Engineer: The target is a TerD domain-containing protein from the Bacteroidota/Chlorobiota group.

Target sequence: MAISLKKGNSFNLTKKEPSLKKIMIGLGWEVKAGNALDLDASVFMINEKGKLPADEYFVFYNNLQSPDGAIKHTGDNRTGLGDEDDEMILANLESVNPAVSEILVIVSIHDAESRKHNFGMLSDAYIRIYDVETKREILRYDLDADYPTSTDVEFGRLKRENGEWIFTATGIGGNKGLQGYVDMYA

Starting binder: QLYDLTPLQPKSPQVIVGRIMARAILEELAANGEPPPDDVFEKAVRVRDRKTGVVYEYRFNARRLR

Here is the predicted structure of the unmutated complex.
């Protein structure tokens, strides 16, 4: 049975799942009737100074894999039966470059400003983590409806502390678009 | 990490993709024994945006590091 996290809660994956190696990060949402939003999942792998070690550690729809091989964006997988995630990101925690201290999971709306789109037009948004080898869901964070004007949201982040990976359900809304994260972390 | 690539356009997600592609191309050429002859040169790459299908060209000043 998966652990249900609230915003701001953390879960130590390494301590609670000592044999865990590969995780799947599943992201999902429902677009409210009458809307056609174009959402993208992105990953920023940053060092202790809050910066990408190199550009390739920014993983998104035009750069699908990190150079350490640890993060792979598997693309849109919305057609699978019993496969409810809108986007899936494979993470091999053992392969993450030692320079990387945090892995941020961002969802943004493409062309949100010009199209006047925001997260208020979505429902049932979530992030979940499951063990690839056993297919067991470990944790889930369901975002509430607190994003009526946000064009982008950090769903969660993984932080490495003393060799242990800790997930935090961050749920931080923004209006800066993908460019804003590039400005901050690149 | 054989090349340092300085973009000739303001940084953006798309320019980052272009730099990644340009670096990979140059490293592939070097690995195949066919590196560009100069240590400093301009490199252009064409990037197809997977979401829109539009093709853009990005240009970089390339400098060989080793």
């Amino acid at each position: 049975m998966a652990i249900s996290l609230k915003k701001g809660n953390s879960f130590n994956l390494t301590k609670k799942e000592p044999s865990l190696k590969k995780i799947m990060i599943g992201l999902g949402w429902e677009v409210k009737a009458g809307n056609a939003l174009d959402l993208d999942a992105s990953v920023f792998m940053i060092n202790e100074k809050g910066k990408l070690p190199a550009d390739e550690y920014f993983v998104f729809y035009n750069n699908l894999q990190s150079p350490d091989g640890a993060i792979k964006h598997t693309g849109d997988n919305r057609t699978g039966l019993g496969d409810e995630d809108d986007e899936m990101i494979l993470a091999n925690l053992e392969s993450v470059n030692p320079a990387v201290s945090e892995i941020l999971v961002i969802v943004s709306i493409h062309d949100a400003e010009s199209r006047k789109h925001n997260f208020g037009m979505l429902s049932d948004a979530y992030i979940r983590i499951y063990d690839v080898e056993t297919k067991r869901e470990i944790l889930r964070y369901d975002l509430d409806a607190d994003y009526p004007t946000s064009t982008d949201v950090e769903f969660g982040r993984l932080k490495r502390e003393n060799g242990e990976w800790i997930f935090t359900a961050t749920g931080i809304g923004g209006n800066k678009g993908l460019q804003g994260y590039v400005d901050m972390y690149a | 990490q054989l090349y340092d690539l300085t973009p000739l356009q303001p940084k953006s997600p798309q320019v980052i993709v272009g730099r990644i592609m340009a670096r990979a191309i140059l490293e592939e050429l070097a690995a195949n024994g066919e590196p560009p002859p100069d240590d400093v040169f301009e490199k252009a790459v064409r990037v197809r945006d997977r979401k829109t299908g539009v093709v853009y060209e990005y240009r970089f000043n390339a400098r060989r590091l080793r």

All structures and shifts in binding here are computed predictions, with no measurement to confirm them.

The first mutant combines Val17Ile, Ile20Arg and Asp49Arg. In the binder's first helix, Val17 rests against target Phe60 and Asn62, and Ile20 against Asp55, Glu56 and Asn63. Binder Asp49, in the second strand, hydrogen-bonds to target Asn62. What happens?

Analyst: Predicted affinity falls far below that of the starting design, our baseline, and no reliable binding arrangement emerges. Two added arginines may crowd the interface, but the three changes cannot be judged separately.

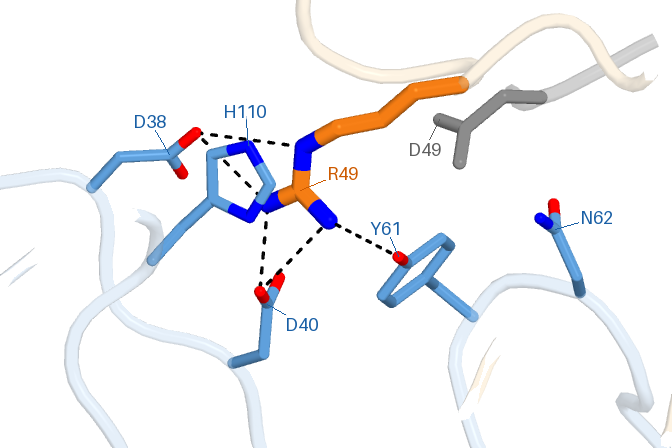
Asp49Arg near target Asp38, Asp40, Tyr61, Asn62 and His110, with the old side chain gray, the new one orange and target residues blue. In every panel, a dashed line is a polar contact in that particular model; the text counts only contacts that most of the models share.

Engineer: What about Ser12Thr? This binder loop serine only grazes target Gln179 and Val182.

Analyst: Predicted binding is improved, making this the baseline. Thr12 still brushes Gln179, while binder Lys11 shifts from target Val182 to Ala186 and binder Ile20 leaves target Asn63. The branched threonine may favor a useful loop shape.

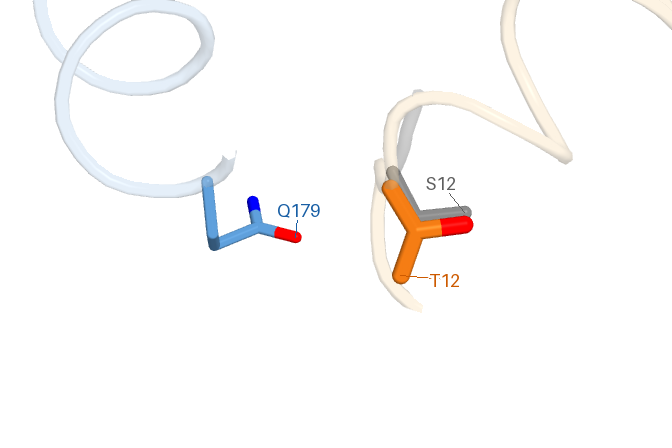
Ser12Thr beside target Gln179.

Engineer: And Thr12Tyr, replacing that lightly touching threonine with an aromatic ring?

Analyst: It scores below the baseline. Tyr12 makes a backbone hydrogen bond to target Gln179, but binder Lys11 loses its own, and binder Pro13 loses contact with target Phe60. The ring probably displaces the loop, so Thr12 stays.

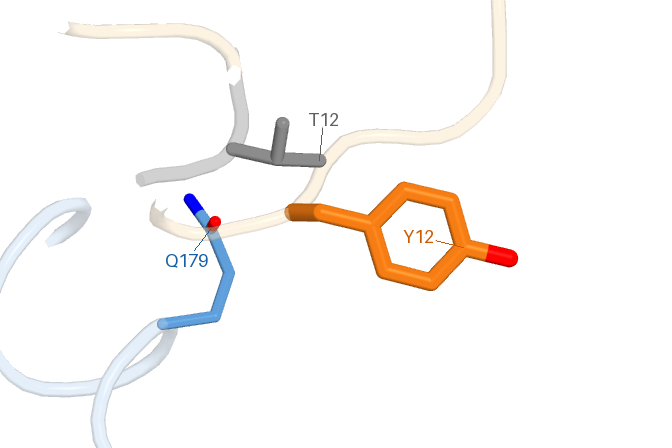
Thr12Tyr beside target Gln179.

Engineer: Next come Lys11Tyr, Pro13Tyr and Ile20Asn. Lys11 meets target Gln179 and Ala186. Pro13, in the first helix, nestles among target Phe58, Phe60, Leu178 and Val182, and Ile20 lies against target Asp55 and Glu56.

Analyst: Predicted affinity is much lower. Tyr11 hydrogen-bonds to target Asp55 and Tyr13 to target Tyr61, but Asn20 retains only Glu56, and binder Arg23 loses a salt bridge to Asp55. The new bonds may not repay the disturbed fit, though no single change can be blamed.

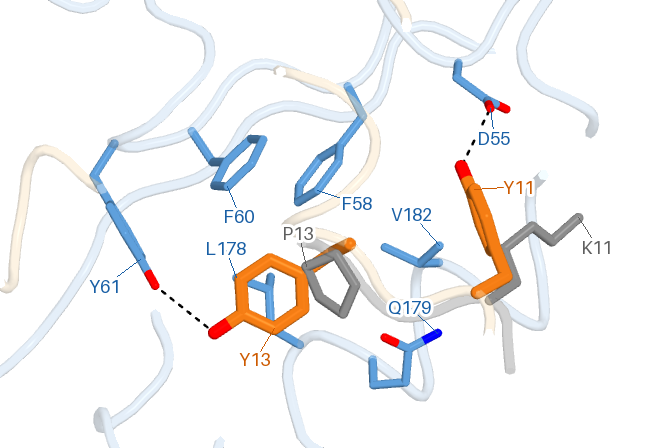
Pro13Tyr and Lys11Tyr among target Asp55, Phe58, Phe60, Tyr61, Leu178, Gln179 and Val182.

Engineer: How do Pro13Met, Gln14Tyr and Lys51Tyr fare together? Pro13 occupies that hydrophobic patch, and neighboring Gln14 skims target Tyr61 and Asn62. Lys51, in a binder loop, touches target Tyr61 and His110 and forms salt bridges with Asp38 and Asp40.

Analyst: This mutant is far less likely to bind, by the model, and has no dependable placement on the target. Tyrosine cannot supply lysine's positive charge to the aspartates, which is one possible cause among the three changes.

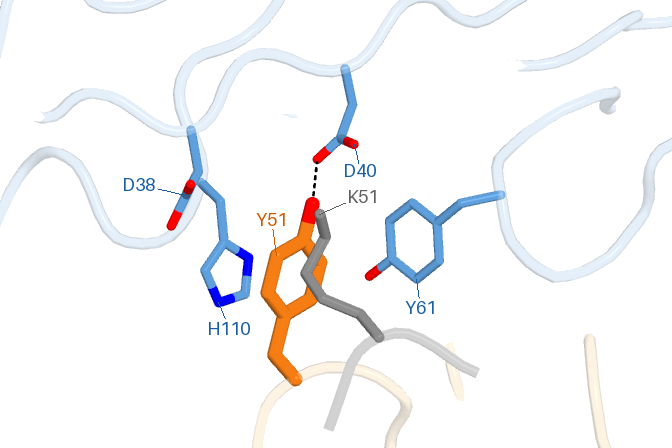
Lys51Tyr with target Asp38, Asp40, Tyr61 and His110.

Engineer: Tyr56Thr lies in the binder's third strand, where the tyrosine makes no lasting contact with the target. What does it do?

Analyst: Predicted affinity rises sharply, and Thr56 joins Thr12 in the baseline. The threonine makes no lasting contact either, but other binder residues rearrange. Gln14 meets target Asn62, Arg48 gains a backbone hydrogen bond to it, and Asp49 switches its hydrogen bond from Asn62 to Tyr61. Binder Arg23 loses its salt bridge to target Glu56. The effect looks indirect, perhaps through how the binder's strands settle.

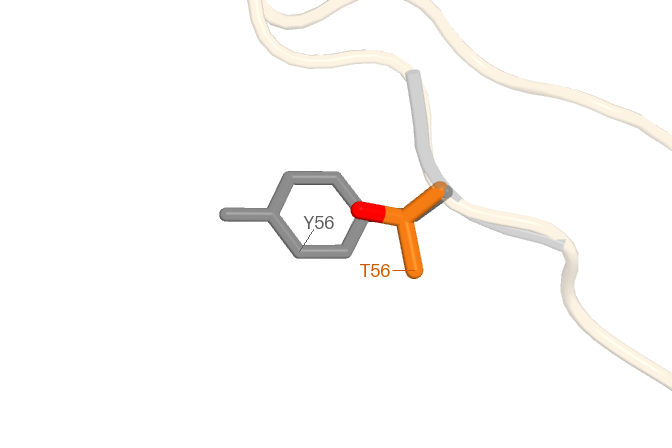
Tyr56Thr, with no target residue near enough to draw.

Engineer: Arg19, in the binder's first helix, forms a salt bridge with target Asp55. What follows from Arg19Trp?

Analyst: Predicted binding is greatly reduced. Tryptophan lies against target Asp55 and Glu56 but offers them no complementary charge. Binder Lys11 and Arg23 pick up salt bridges to these acids, apparently without making up the loss.

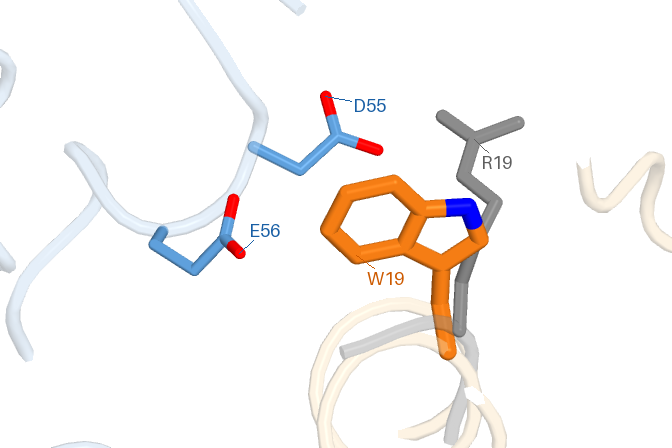
Arg19Trp beside target Asp55 and Glu56.

Engineer: And Lys11Ile? The lysine has a backbone hydrogen bond to target Gln179, and it touches target Ala186 and hydrogen-bonds to that residue's backbone.

Analyst: Predicted binding is essentially unchanged, and the baseline keeps Lys11. Isoleucine preserves the Gln179 bond and loses Ala186, suggesting that the lysine side chain contributes little.

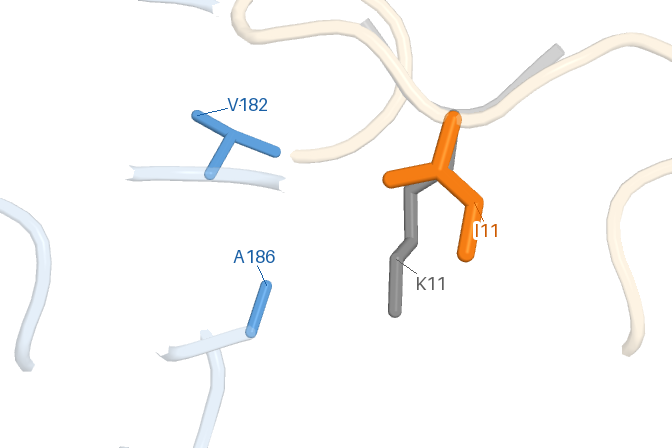
Lys11Ile near target Val182 and Ala186.

Engineer: What about Arg23Tyr? This arginine in the first helix also pairs with target Asp55.

Analyst: It scores far below the baseline. Tyr23 finds no stable partner on the target, and binder Lys11 loses its hydrogen bond to target Ala186. The acidic patch seems to favor a positive charge here too.

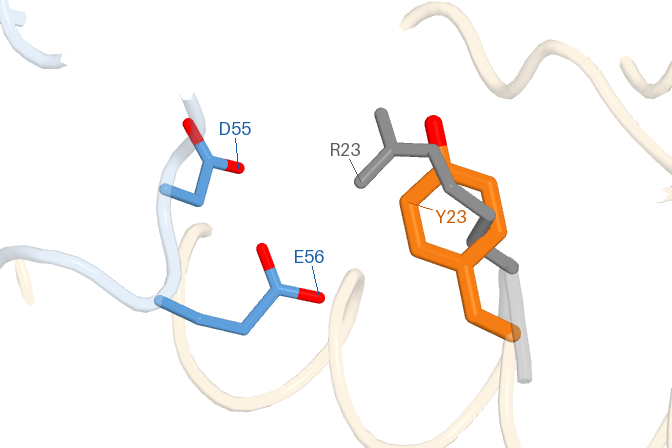
Arg23Tyr near target Asp55 and Glu56.

Engineer: Now take Ile16Val, Val17Met and Arg50Leu. On the binder helix, Ile16 contacts target Asp55, Phe58 and Val182, and Val17 contacts target Phe60 and Asn62. Loop residue Arg50 lies against Asn62 and makes a backbone hydrogen bond to it.

Analyst: Predicted affinity falls steeply, with no trustworthy bound structure to inspect. Shortening one helix side chain while lengthening its neighbor could spoil a close fit, but this mutant does not isolate the cause.

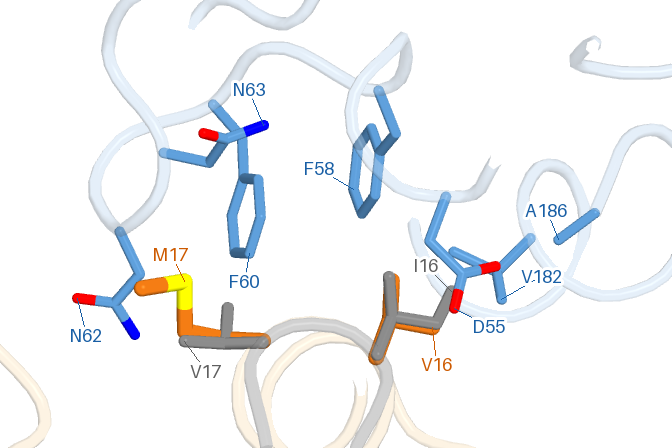
Ile16Val and Val17Met with target residues including Asp55, Phe58, Phe60, Asn62 and Val182.

Engineer: Binder Asp49 now touches target Tyr61 and hydrogen-bonds to it. How does Asp49Leu compare?

Analyst: By the model, it is much less likely to bind. Leu49 only grazes target Asn62, and binder Gln14 loses its hold on that residue. Leucine's side chain cannot accept a hydrogen bond, which probably loosens this part of the interface.

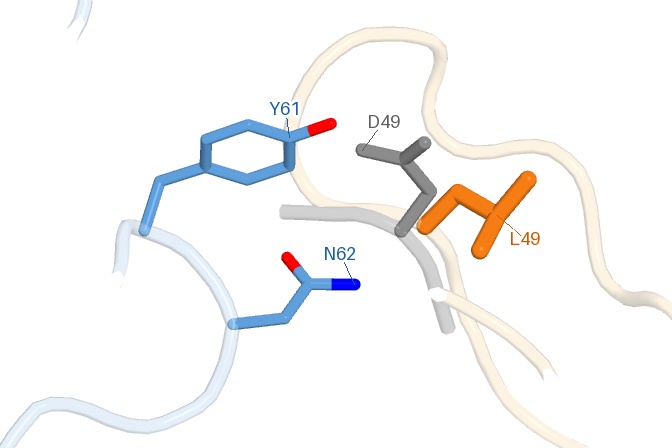
Asp49Leu beside target Tyr61 and Asn62.

Engineer: What of Leu2Pro, Gln9Arg and Pro13Ile? Binder loop residues Leu2 and Gln9 have no persistent target contacts, while Pro13 sits against target Phe58, Phe60, Leu178 and Val182.

Analyst: Predicted affinity is far lower, and the binder's placement is uncertain. Proline's compact ring may suit that patch better than isoleucine does, although either loop change could also contribute.

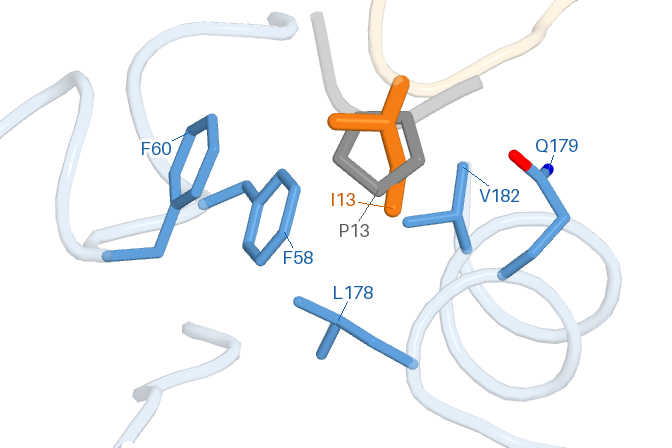
Pro13Ile among target Phe58, Phe60, Leu178, Gln179 and Val182.

Engineer: Another mutant carries Lys11Leu, Gln14Leu and Arg50Leu. Lys11 hydrogen-bonds to target Gln179 and Ala186, Gln14 to target Tyr61 and Asn62, and Arg50 has its backbone bond to Asn62. Where does it land?

Analyst: It scores above the baseline, and all three changes carry forward. Leu11 and Leu50 keep the backbone bonds to Gln179 and Asn62, which need no particular side chain. Leu11 trades target Ala186 for Val182, and Leu14 rests against Asn62 without glutamine's hydrogen bonds. Added nonpolar contact may help, but the credit belongs to the set.

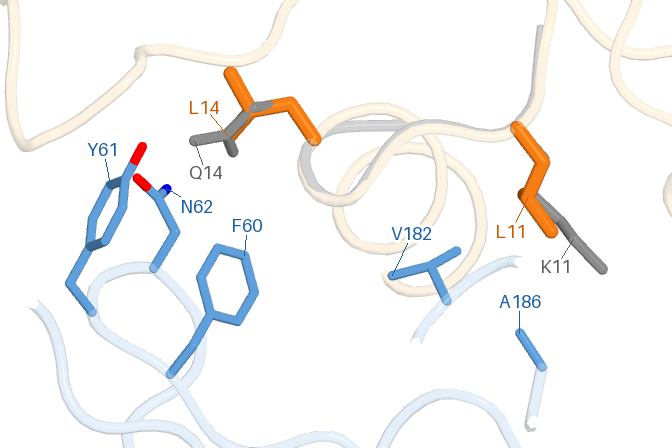
Lys11Leu and Gln14Leu with target Phe60, Tyr61, Asn62, Val182 and Ala186.

Engineer: And Thr12Ile, Leu14Glu and Ile20Leu? Thr12 brushes target Gln179, Leu14 meets target Asn62, and Ile20 lies against target Asp55 and Glu56.

Analyst: Predicted binding is sharply reduced, and no convincing complex forms. An added negative charge may suit this acidic surface poorly, or the altered side-chain shapes may fit badly. There are no contacts to settle it.

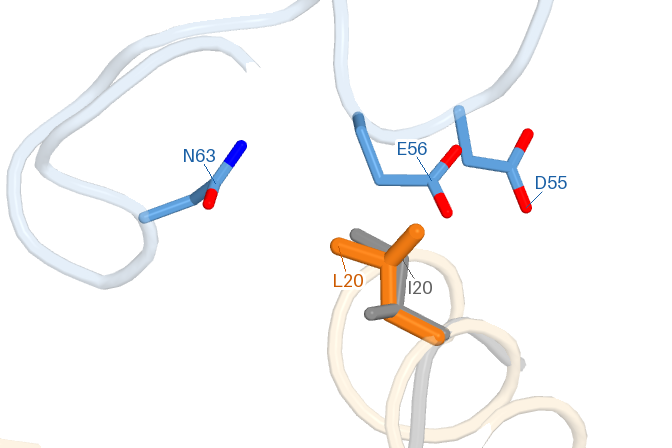
Ile20Leu near target Asp55, Glu56 and Asn63.

Engineer: What does Arg19Gln do, putting a neutral polar residue where the arginine pairs with target Asp55?

Analyst: Predicted affinity falls a long way, even though Gln19 hydrogen-bonds to Asp55. Since tryptophan also fares poorly, the likely requirement here is positive charge.

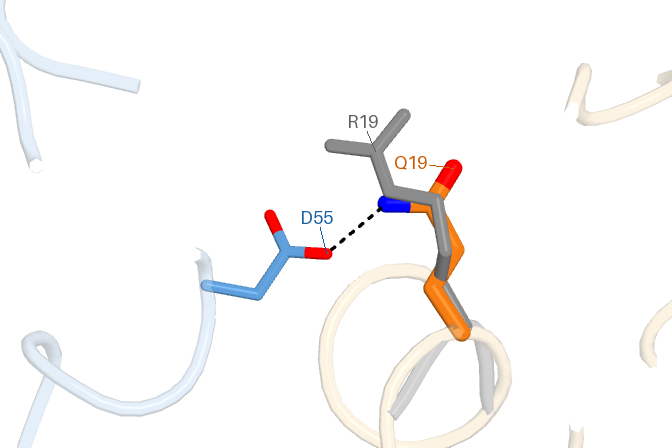
Arg19Gln beside target Asp55.

Engineer: Which design comes out best overall?

Analyst: The one with Lys11Leu, Ser12Thr, Gln14Leu, Arg50Leu and Tyr56Thr. Its predicted affinity is far higher than the starting design's, and its interface is modelled with confidence.

Its sequence: QLYDLTPLQPLTPLVIVGRIMARAILEELAANGEPPPDDVFEKAVRVRDLKTGVVTEYRFNARRLR

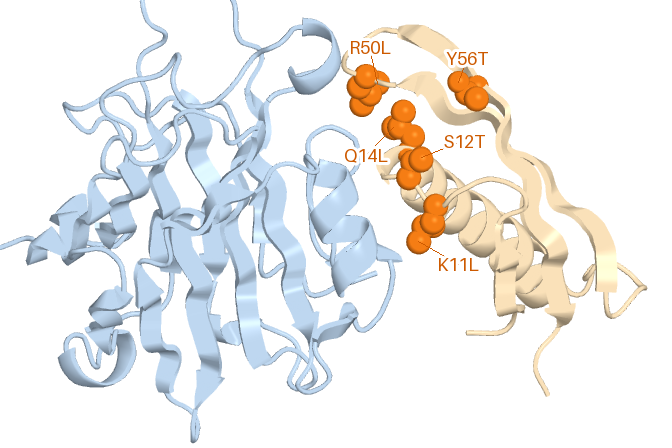
The whole final complex, with the target pale blue, the binder pale orange and side chains that differ from the start as orange spheres.

Engineer: So what does this target want from a binder?

Analyst: The predictions favor a helix with compact nonpolar residues, Pro13, Ile16 and Val17, over the target patch of Phe58, Phe60, Leu178 and Val182, and with binder Ile20 against target Asp55 and Glu56. They also favor positive charges facing acids: binder Arg19 and Arg23 at target Asp55, and binder Lys51 at target Asp38 and Asp40. Single changes support the two arginines, while the other residues vary only in combinations.

At the target's Tyr61 and Asn62 loop, the preferred binder offers a hydrogen-bond acceptor, Asp49, and backbone bonds from positions 48 and 50. Leucines at binder positions 11, 14 and 50 are favored as a group, and threonines at 12 and 56 help despite little or no direct contact.

The predictions argue against neutralizing Arg19 or Arg23, making position 49 nonpolar or putting a bulky ring at 12, and, less certainly, against reshaping the helix's nonpolar face.